Interviewer: The target is a DUF1573 domain-containing protein from Zooshikellaceae.

Target sequence: MKITKIAALAGALITSPFVAAEGTKEVLMGVDILPNSIELHVASGGCTSANSFTINVDKTASPHSVTVLRVQPDFCEAHIPDGIKVSFDRAALGLDGKVEFILTNKIGNTSTLQ

Starting antibody Fv, numbered sequentially along each chain: VH: EVQLVESGGGLIQPGGSLRLSCAASGLTISDKFMSWVRQAPGKGLEWVSVIIDKGDTLYADSVKGRFTISRDNSKNTLYLQMNSLRAEDTAVYYCARLHHLDHSWGQGTLVTVSS VL: DIQMTQSPSSLSASVGDRVTITCQASQDIYNKLNWYQQKPGKAPKLLIYDASNLYTGVPSRFSGSGSGTDFTFTISSLQPEDIATYYCQQHNSNRKTFGQGTRLEIK

Co-folded model of the target and the binder:
């Protein structure tokens, strides 16, 4: 599964003597919160997909705190100035229905090849 | 005008270490993809490594674990630390900006690994 | 890694001839292919990027075509200064790969 369960990874990795941070917090080009999905507008050099990201959900926070991490860097050099859109299922994240959440990521005008 | 100038090549014994430098002018490398490409004498071009705008790095399998790409943004300089050198690492090493918008290569620096 | 196979390995032609070099990728690379010229003792120069786009300052006798796995580089009328080795290179994957090169000589 490409959508990572935070509890399993965060717990195990945090308690280890060698704990590498999972990915880098993405500056998003945009976001749409739809009834059943979260659509992310992200930078791409041509090798970015939904699998490039992990969605961390902190369910102990109220509202739930959602963070998008890029876990697979894009080393491709295509010129894609408008970025791409990737989508994640809200139910798979425990964010369906009337669950309140915030997105911790910054929104910015980013290009992949500056 | 973009200029890339490599230095630090030379003759080294197998198992040795060498650090290559690439001084850049006319191009700020801190937020760019910068690559090393090598060419063994009489042979073709082989991509070696890249550091991307965010600082992530990637290596060819032939050098992974032995070579480290890095940059010093205050000096606008790219580096290639080469450890555990082997005879097959003998090549001219090019610093390159491969993107077409600001494409550039240095003139190369020769590394010879020989007993 | 994506394997890039150039044909032919070497080529001899006369001034004024049309020259064609091919490059085949081991998997679909869309249009993510560049062509380079390298003269002896010099760094490579970019000629064509993304299969068919002429790089700034490159003479119009150079052109490229193709998509997917099969690509063609053409010199419409060979000039004496075109003696060089030519390389294709893909950038569709995280790791870049070059073709083996084609050495072009003038008869």
């Amino acid at each position: 599964m490409k959508i990572t369960k935070i509890a399993a990874l965060a717990g195990a990795l945090i308690t280890s003597p060698f704990v590498a941070a999972e990915g880098t917090k993405e500056v998003l080009m945009g976001v749409d919160i739809l009834p059943n999905s979260i659509e992310l507008h992200v930078a791409s050099g041509g090798c970015t997909s939904a699998n490039s990201f992990t969605i961390n959900v902190d369910k102990t926070a109220s509202p739930h705190s959602v963070t998008v991490l890029r876990v697979q860097p894009d080393f491709c050099e295509a010129h894609i100035p408008d970025g791409i859109k990737v989508s994640f299922d809200r139910a798979a994240l425990g964010l369906d229905g009337k669950v309140e959440f915030i997105l911790t990521n910054k929104i910015g005008n980013t290009s992949t090849l500056q | 005008e973009v200029q890339l100038v490599e230095s630090g090549g030379g003759l080294i014994q197998p198992g040795g270490s060498l650090r290559l430098s690439c001084a850049a002018s006319g191009l700020t490398i801190s937020d760019k993809f910068m690559s090393w490409v090598r060419q063994a004498p009489g042979k073709g071009l082989e991509w070696v490594s890249v550091i991307i705008d965010k600082g992530d790095t990637l290596y060819a399998d032939s050098v992974k674990g032995r070579f480290t790409i890095s940059r010093d943004n205050s000096k606008n300089t790219l580096y290639l630390q080469m450890n555990s050198l082997r005879a097959e690492d003998t090549a001219v090493y090019y610093c390159a900006r491969l993107h077409h918008l600001d494409h550039s290569w240095g003139q190369g620096t020769l590394v010879t690994v020989s007993s | 890694d994506i394997q890039m196979t150039q044909s032919p390995s070497s080529l001899s032609a006369s001034v004024g001839d049309r020259v064609t070099i091919t490059c085949q990728a081991s998997q679909d690379i869309y249009n993510k292919l560049n062509w380079y010229q390298q003269k002896p003792g010099k760094a490579p120069k970019l000629l064509i990027y993304d299969a068919s786009n002429l790089y700034t300052g490159v003479p119009s006798r150079f052109s490229g075509s193709g998509s997917g796995t099969d690509f063609t580089f053409t010199i419409s009328s060979l000039q004496p200064e075109d003696i060089a080795t030519y390389y294709c290179q893909q950038h569709n994957s995280n790791r870049k790969t070059f073709g083996q090169g084609t050495r072009l000589e003038i008869k």

Designer: All structures and binding effects here are predictions from computer-generated interfaces, not measurements.

Interviewer: What is the expected effect of VH p.Phe33Trp, in CDR-H1?

Designer: It is expected to diminish binding greatly. VH Phe33 rests against the target's Phe75, Glu77 and Leu113, whereas the tryptophan variant has no reliable pose. The larger double ring may not fit among them. The starting design remains our template, the best so far.

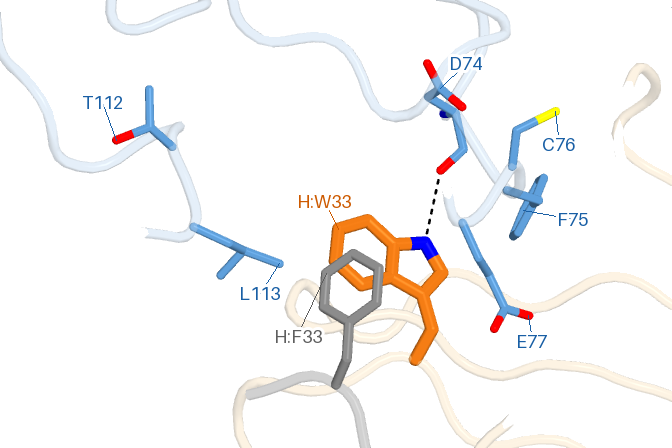
VH p.Phe33Trp near target Phe75, Glu77 and Leu113, with the old side chain gray, the new one orange and target residues blue. Dashes in these pictures mark polar contacts in a single prediction; the text follows the consensus of the predictions, so the two can differ.

Interviewer: True or false: VL p.Asn92Met, in CDR-L3, binds about as well as the template?

Designer: False; it is predicted to bind far worse. VL Asn92 only grazes target Cys47 and Cys76, yet methionine leaves the complex without a dependable pose. Such faint contacts don't explain so large a loss.

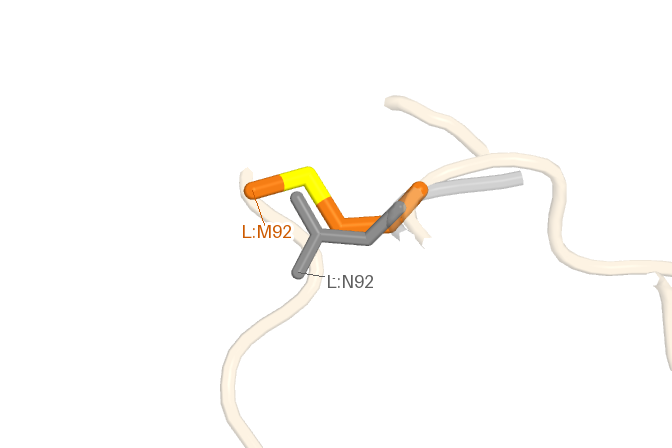
VL p.Asn92Met, with no target residue close enough to be drawn.

Interviewer: How does VH p.Ile52Leu, in CDR-H2, rank against the template?

Designer: Far below it in predicted binding. VH Ile52 packs against target Phe75, and with leucine the pose becomes uncertain. The two are equally large and greasy but branch at different carbons, so shape probably matters here.

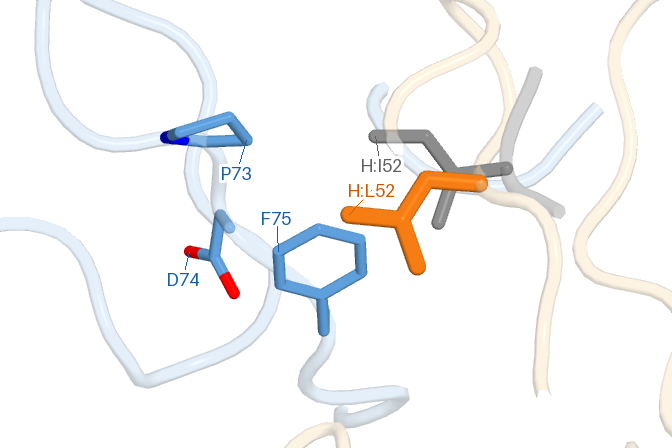
VH p.Ile52Leu overlaid on the template's pose, near target Pro73, Asp74 and Phe75.

Interviewer: What should VH p.Lys54Arg, in the same loop, do to binding?

Designer: It is expected to enhance it. Both residues form a salt bridge with target Glu26 while sitting near the like-charged target Arg70. The contacts don't distinguish them, though arginine's broad guanidinium group may pair better with the carboxylate. This variant becomes the template.

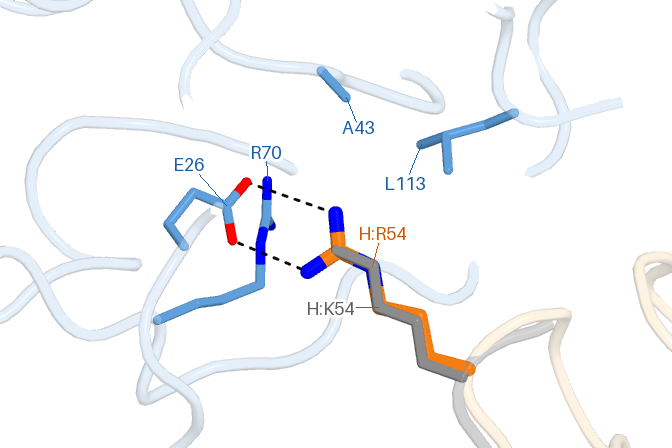
VH p.Lys54Arg near target Glu26, Arg70 and Leu113.

Interviewer: Suppose I claim that VL p.Lys32Tyr, in CDR-L1, binds about like the template.

Designer: True, as predicted. Lysine and tyrosine both lie against target Ala78, so either a long chain or a ring seems able to cover that methyl group. The template keeps lysine.

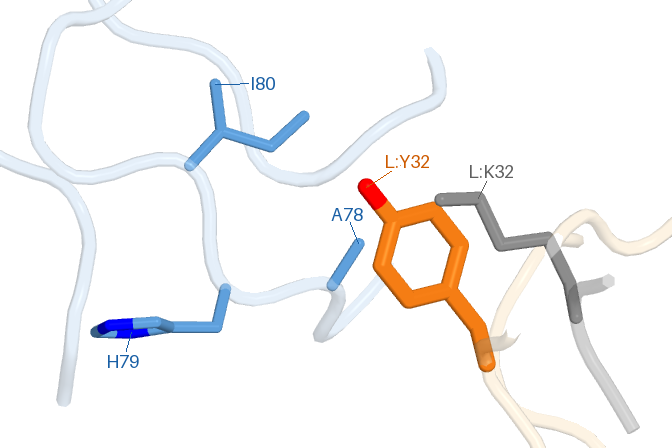
VL p.Lys32Tyr near target Ala78, His79 and Ile80.

Interviewer: Where does VL p.Asn94Leu, in CDR-L3, rank?

Designer: Far below the template in the predictions. VL Asn94 packs against target Phe75 and hydrogen-bonds to its backbone; the leucine variant has no trustworthy pose. Leucine is similar in size but lacks the amide, which suggests that the hydrogen bond matters.

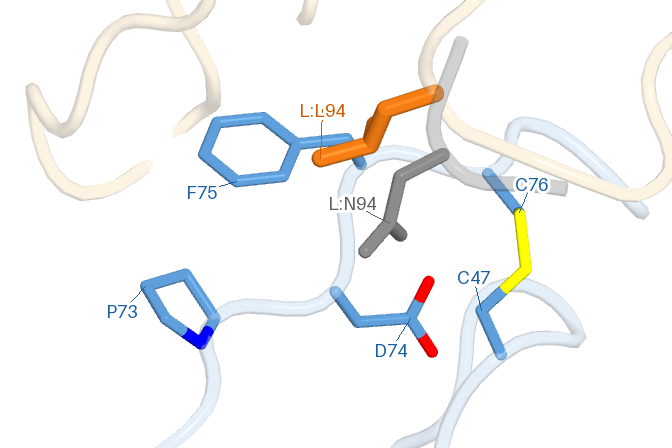
VL p.Asn94Leu overlaid on the template's pose, near target Asp74, Phe75 and Cys76.

Interviewer: What effect is expected from VH p.Arg54Tyr?

Designer: Much weaker predicted binding. Arginine pairs with target Glu26, while tyrosine gives no convincing pose. A neutral ring avoids repulsion from target Arg70 but cannot make the salt bridge, which appears to count for more.

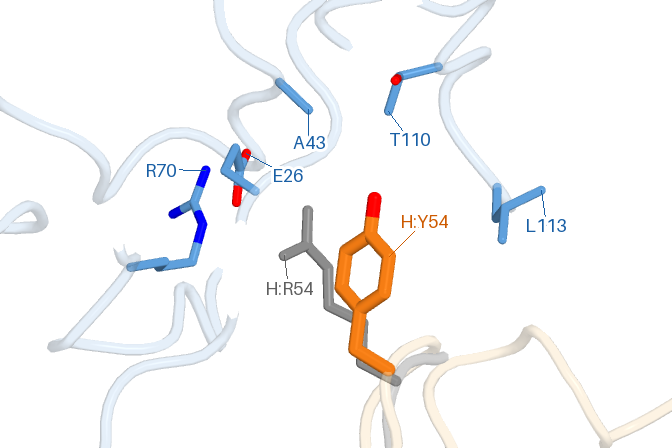
VH p.Arg54Tyr near target Glu26, Arg70 and Leu113.

Interviewer: True or false: VH p.Asp31Arg, in CDR-H1, binds about equally with the template?

Designer: True, according to the predictions. Aspartate brushes target Gln114, and arginine also reaches target Thr110 and Leu113, just as lightly. Neither charge finds a firm partner, which probably explains the indifference. Aspartate stays.

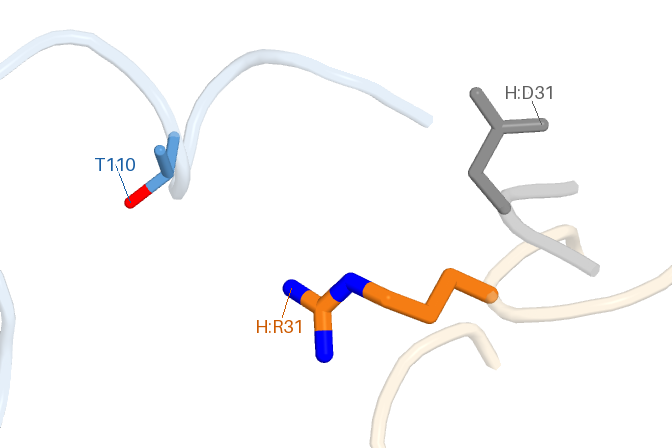
VH p.Asp31Arg near target Thr110.

Interviewer: How would you rank VH p.His100Pro, in CDR-H3?

Designer: Above the template in predicted binding. Histidine has no lasting target contact, and proline only skims target Glu77 and His79. The new hydrogen bonds lie elsewhere: the VH Phe33 backbone and VH Arg97 both reach the backbone of target Gln114, and VL Lys32 reaches that of target Gly46. Proline restricts backbone motion, so it may hold the loop in a shape that seats its neighbors better. It is carried forward.

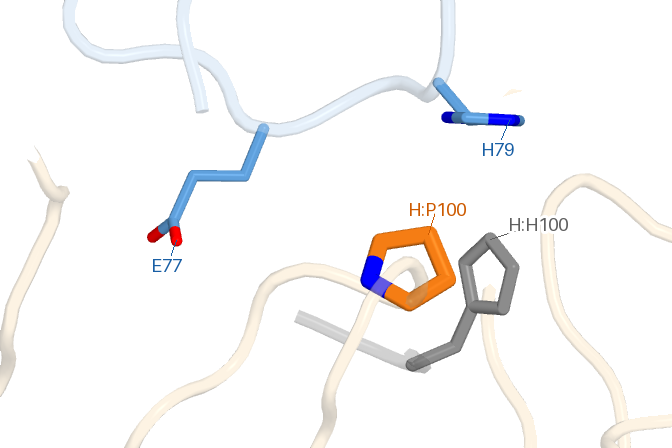
VH p.His100Pro near target Glu77 and His79.

Interviewer: What do you expect of VH p.Arg54Ala?

Designer: A large drop in predicted binding. The salt bridge to target Glu26 goes, alanine makes no stable contact in its place, and VH His99 loses its packing against target His79. Together with the tyrosine round, this points to a need for a long, positive side chain.

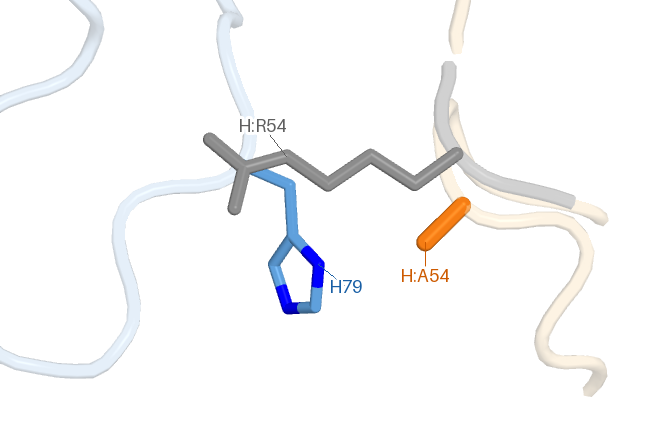
VH p.Arg54Ala, with the earlier binder overlaid on the new pose and target His79 drawn.

Interviewer: Is it true that VH p.Ile52Asn binds about as well as the template?

Designer: False; it is predicted to bind better. Asparagine keeps isoleucine's packing against target Phe75 and adds a hydrogen bond to the backbone of target Asp74. Nearby, VH Asp53 now packs against target Leu113 and bonds to its backbone, and VH Arg54 bonds to target Ser111, although VL Lys32 releases target Gly46. The amide seems to satisfy a backbone group that neither isoleucine nor leucine can. This is the new template.

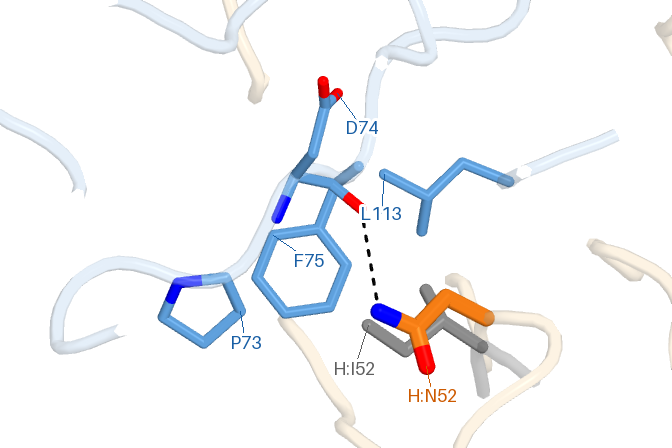
VH p.Ile52Asn near target Asp74, Phe75 and Leu113.

Interviewer: Where do you place VH p.Arg97Pro, at the base of CDR-H3?

Designer: Far below the template in modelled binding. Arginine hydrogen-bonds to the backbone of target Gln114, whereas proline merely grazes target Glu77. VH Phe33 also loses its packing on target Gln114, and VH Asp53 its hold on target Leu113. A new backbone bond from VH Leu98 to target Glu77 doesn't compensate. The likely cost is a looser grip on the target's C-terminal end.

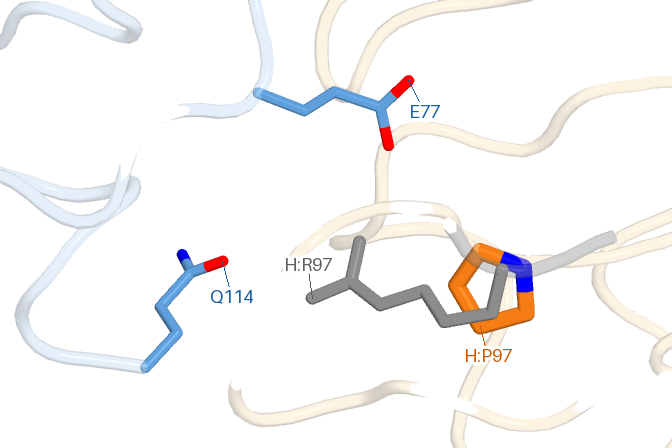
VH p.Arg97Pro near target Glu77 and Gln114.

Interviewer: What is the expected effect of VH p.Phe33Met?

Designer: It is expected to diminish binding. In this template, phenylalanine touches target Asp74, Phe75, Glu77, Leu113 and Gln114, with a backbone hydrogen bond to the last. Methionine keeps only Phe75 and Glu77, and VH Arg54 loses its bond to the target Ser111 backbone. A flexible chain seems to span this site less well than a flat ring.

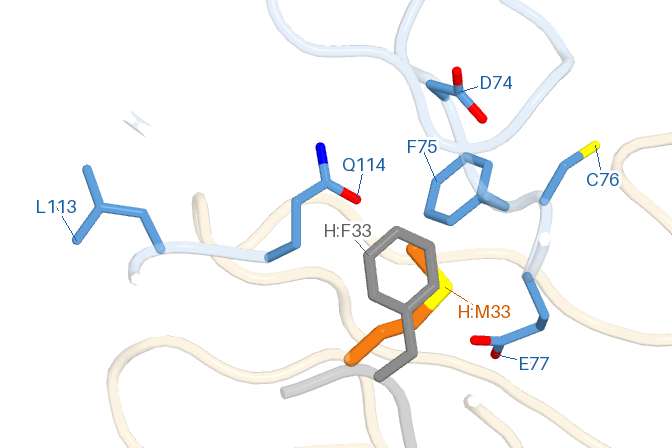
VH p.Phe33Met near target Phe75, Glu77, Leu113 and Gln114.

Interviewer: True or false: VH p.Phe33His and the template bind about equally?

Designer: True in the predictions. Histidine gives up target Gln114 but still packs against target Phe75, Glu77 and Leu113, and it hydrogen-bonds to the target Asp74 backbone. Elsewhere, VH Leu98 gains contact with target Glu77 as VH His99 loses its backbone bond there, and VL Lys32 regains target Gly46. Given the tryptophan and methionine results, a single aromatic ring looks like the best fit. Phenylalanine stays.

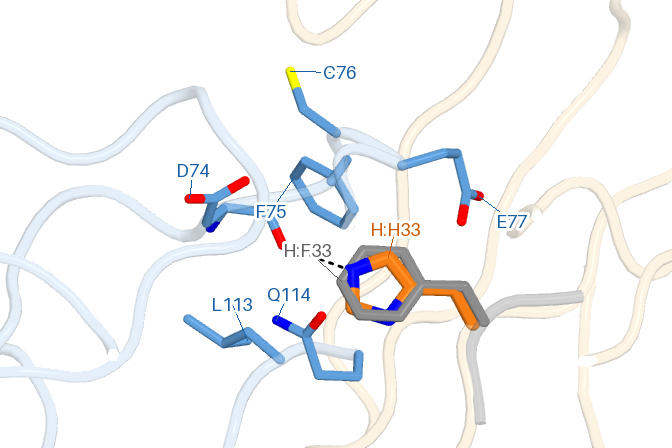
VH p.Phe33His near target Asp74, Phe75, Glu77 and Leu113.

Interviewer: How does VL p.Asn92His rank?

Designer: Level with the template in predicted binding. Like asparagine, histidine only brushes target Cys47 and Cys76. VH Asp53 gains a bond to the target Thr112 backbone, while VH Arg54 loses one to target Ser111. Since methionine fares so much worse, this position may prefer a polar residue, though the contacts don't show why. The template is unchanged.

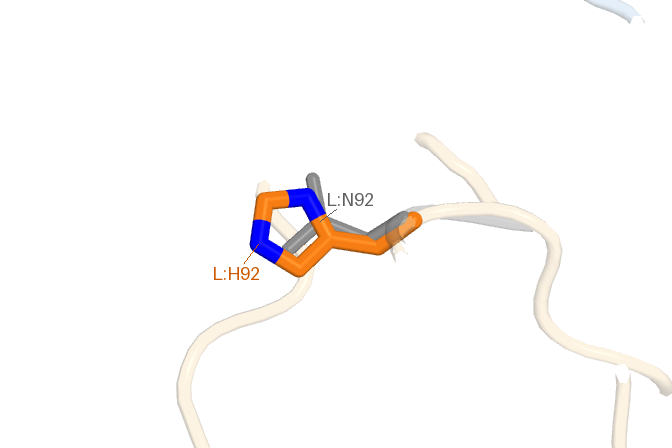
VL p.Asn92His, with no target residue near enough to be shown.

Interviewer: What should VH p.Leu58Ser, in CDR-H2, do?

Designer: It is predicted to weaken binding. Serine still touches target Phe75 but offers less nonpolar surface than leucine. VH Asn52 and Arg54 lose their bonds to the backbones of target Asp74 and Ser111, and VH His99 leaves target His79, while VL Lys32 gains contact with target Gly46 and Cys47. The binder may shift without leucine's support, so leucine stays.

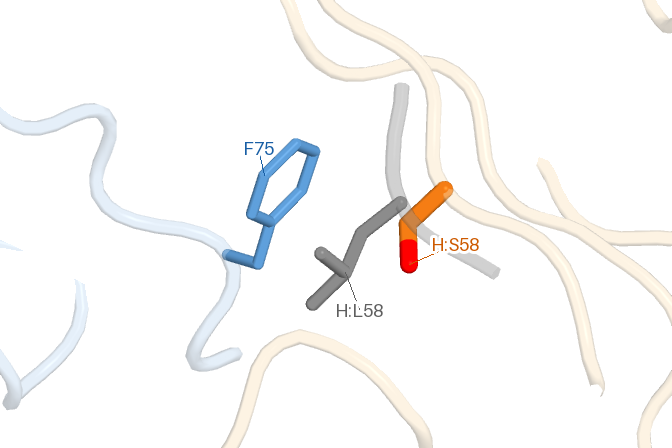
VH p.Leu58Ser beside target Phe75.

Interviewer: And the claim that VH p.Val50Tyr, also in CDR-H2, binds about like the template?

Designer: False; it is predicted to bind far worse. Valine packs against target Phe75, and tyrosine yields no reliable pose. Its bulky ring probably takes up room that Phe75 needs.

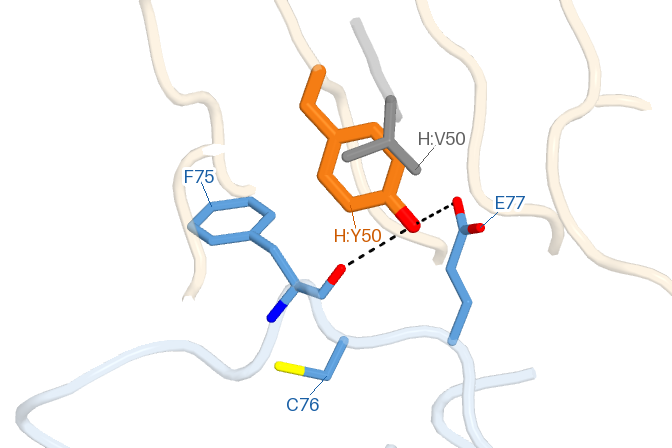
VH p.Val50Tyr near target Phe75, Cys76 and Glu77.

Interviewer: Which design is best overall?

Designer: The one with the substitutions VH p.Lys54Arg, p.His100Pro and p.Ile52Asn, and an unchanged VL. It is predicted to bind far better than the start, and its interface is modelled with confidence.

Final sequence: VH: EVQLVESGGGLIQPGGSLRLSCAASGLTISDKFMSWVRQAPGKGLEWVSVINDRGDTLYADSVKGRFTISRDNSKNTLYLQMNSLRAEDTAVYYCARLHPLDHSWGQGTLVTVSS VL: DIQMTQSPSSLSASVGDRVTITCQASQDIYNKLNWYQQKPGKAPKLLIYDASNLYTGVPSRFSGSGSGTDFTFTISSLQPEDIATYYCQQHNSNRKTFGQGTRLEIK

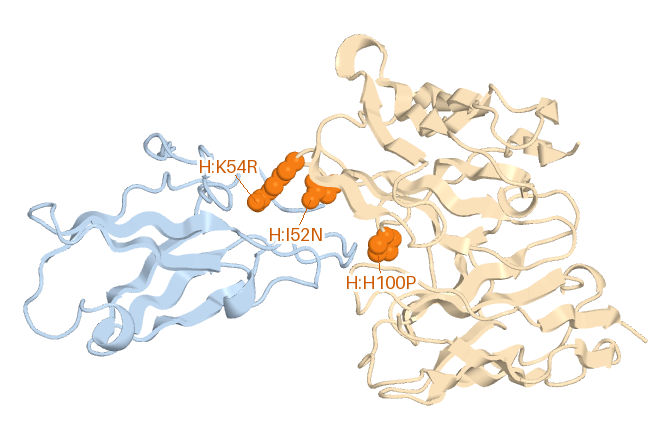
The whole final complex, with the target pale blue, the binder pale orange and side chains that differ from the start as orange spheres.

Interviewer: What does this target want from a binder?

Designer: The predictions favor a snug enclosure for target Phe75: a single aromatic ring at VH position 33, a small aliphatic residue at VH 50 and a larger one at VH 58. They also favor polar side chains that bond to the backbone there, with VH Asn52 reaching target Asp74, and VL Asn94 and Lys96 reaching Phe75.

On the flanks, they favor positive side chains: VH Arg54 for target Glu26, VL Lys96 for target Glu77 and VH Arg97 for the target Gln114 backbone. VH Asp53 helps hold target Ser111 and Leu113, and proline at VH 100 seems to help through loop shape. VH 31 and VL 32 tolerate the swaps tried.

The predictions disfavor extra bulk at VH 33 or 50, methionine at VH 33, serine at VH 58, loss of charge at VH 54, proline at VH 97, and greasy replacements such as leucine at VH 52 or VL 94 and methionine at VL 92.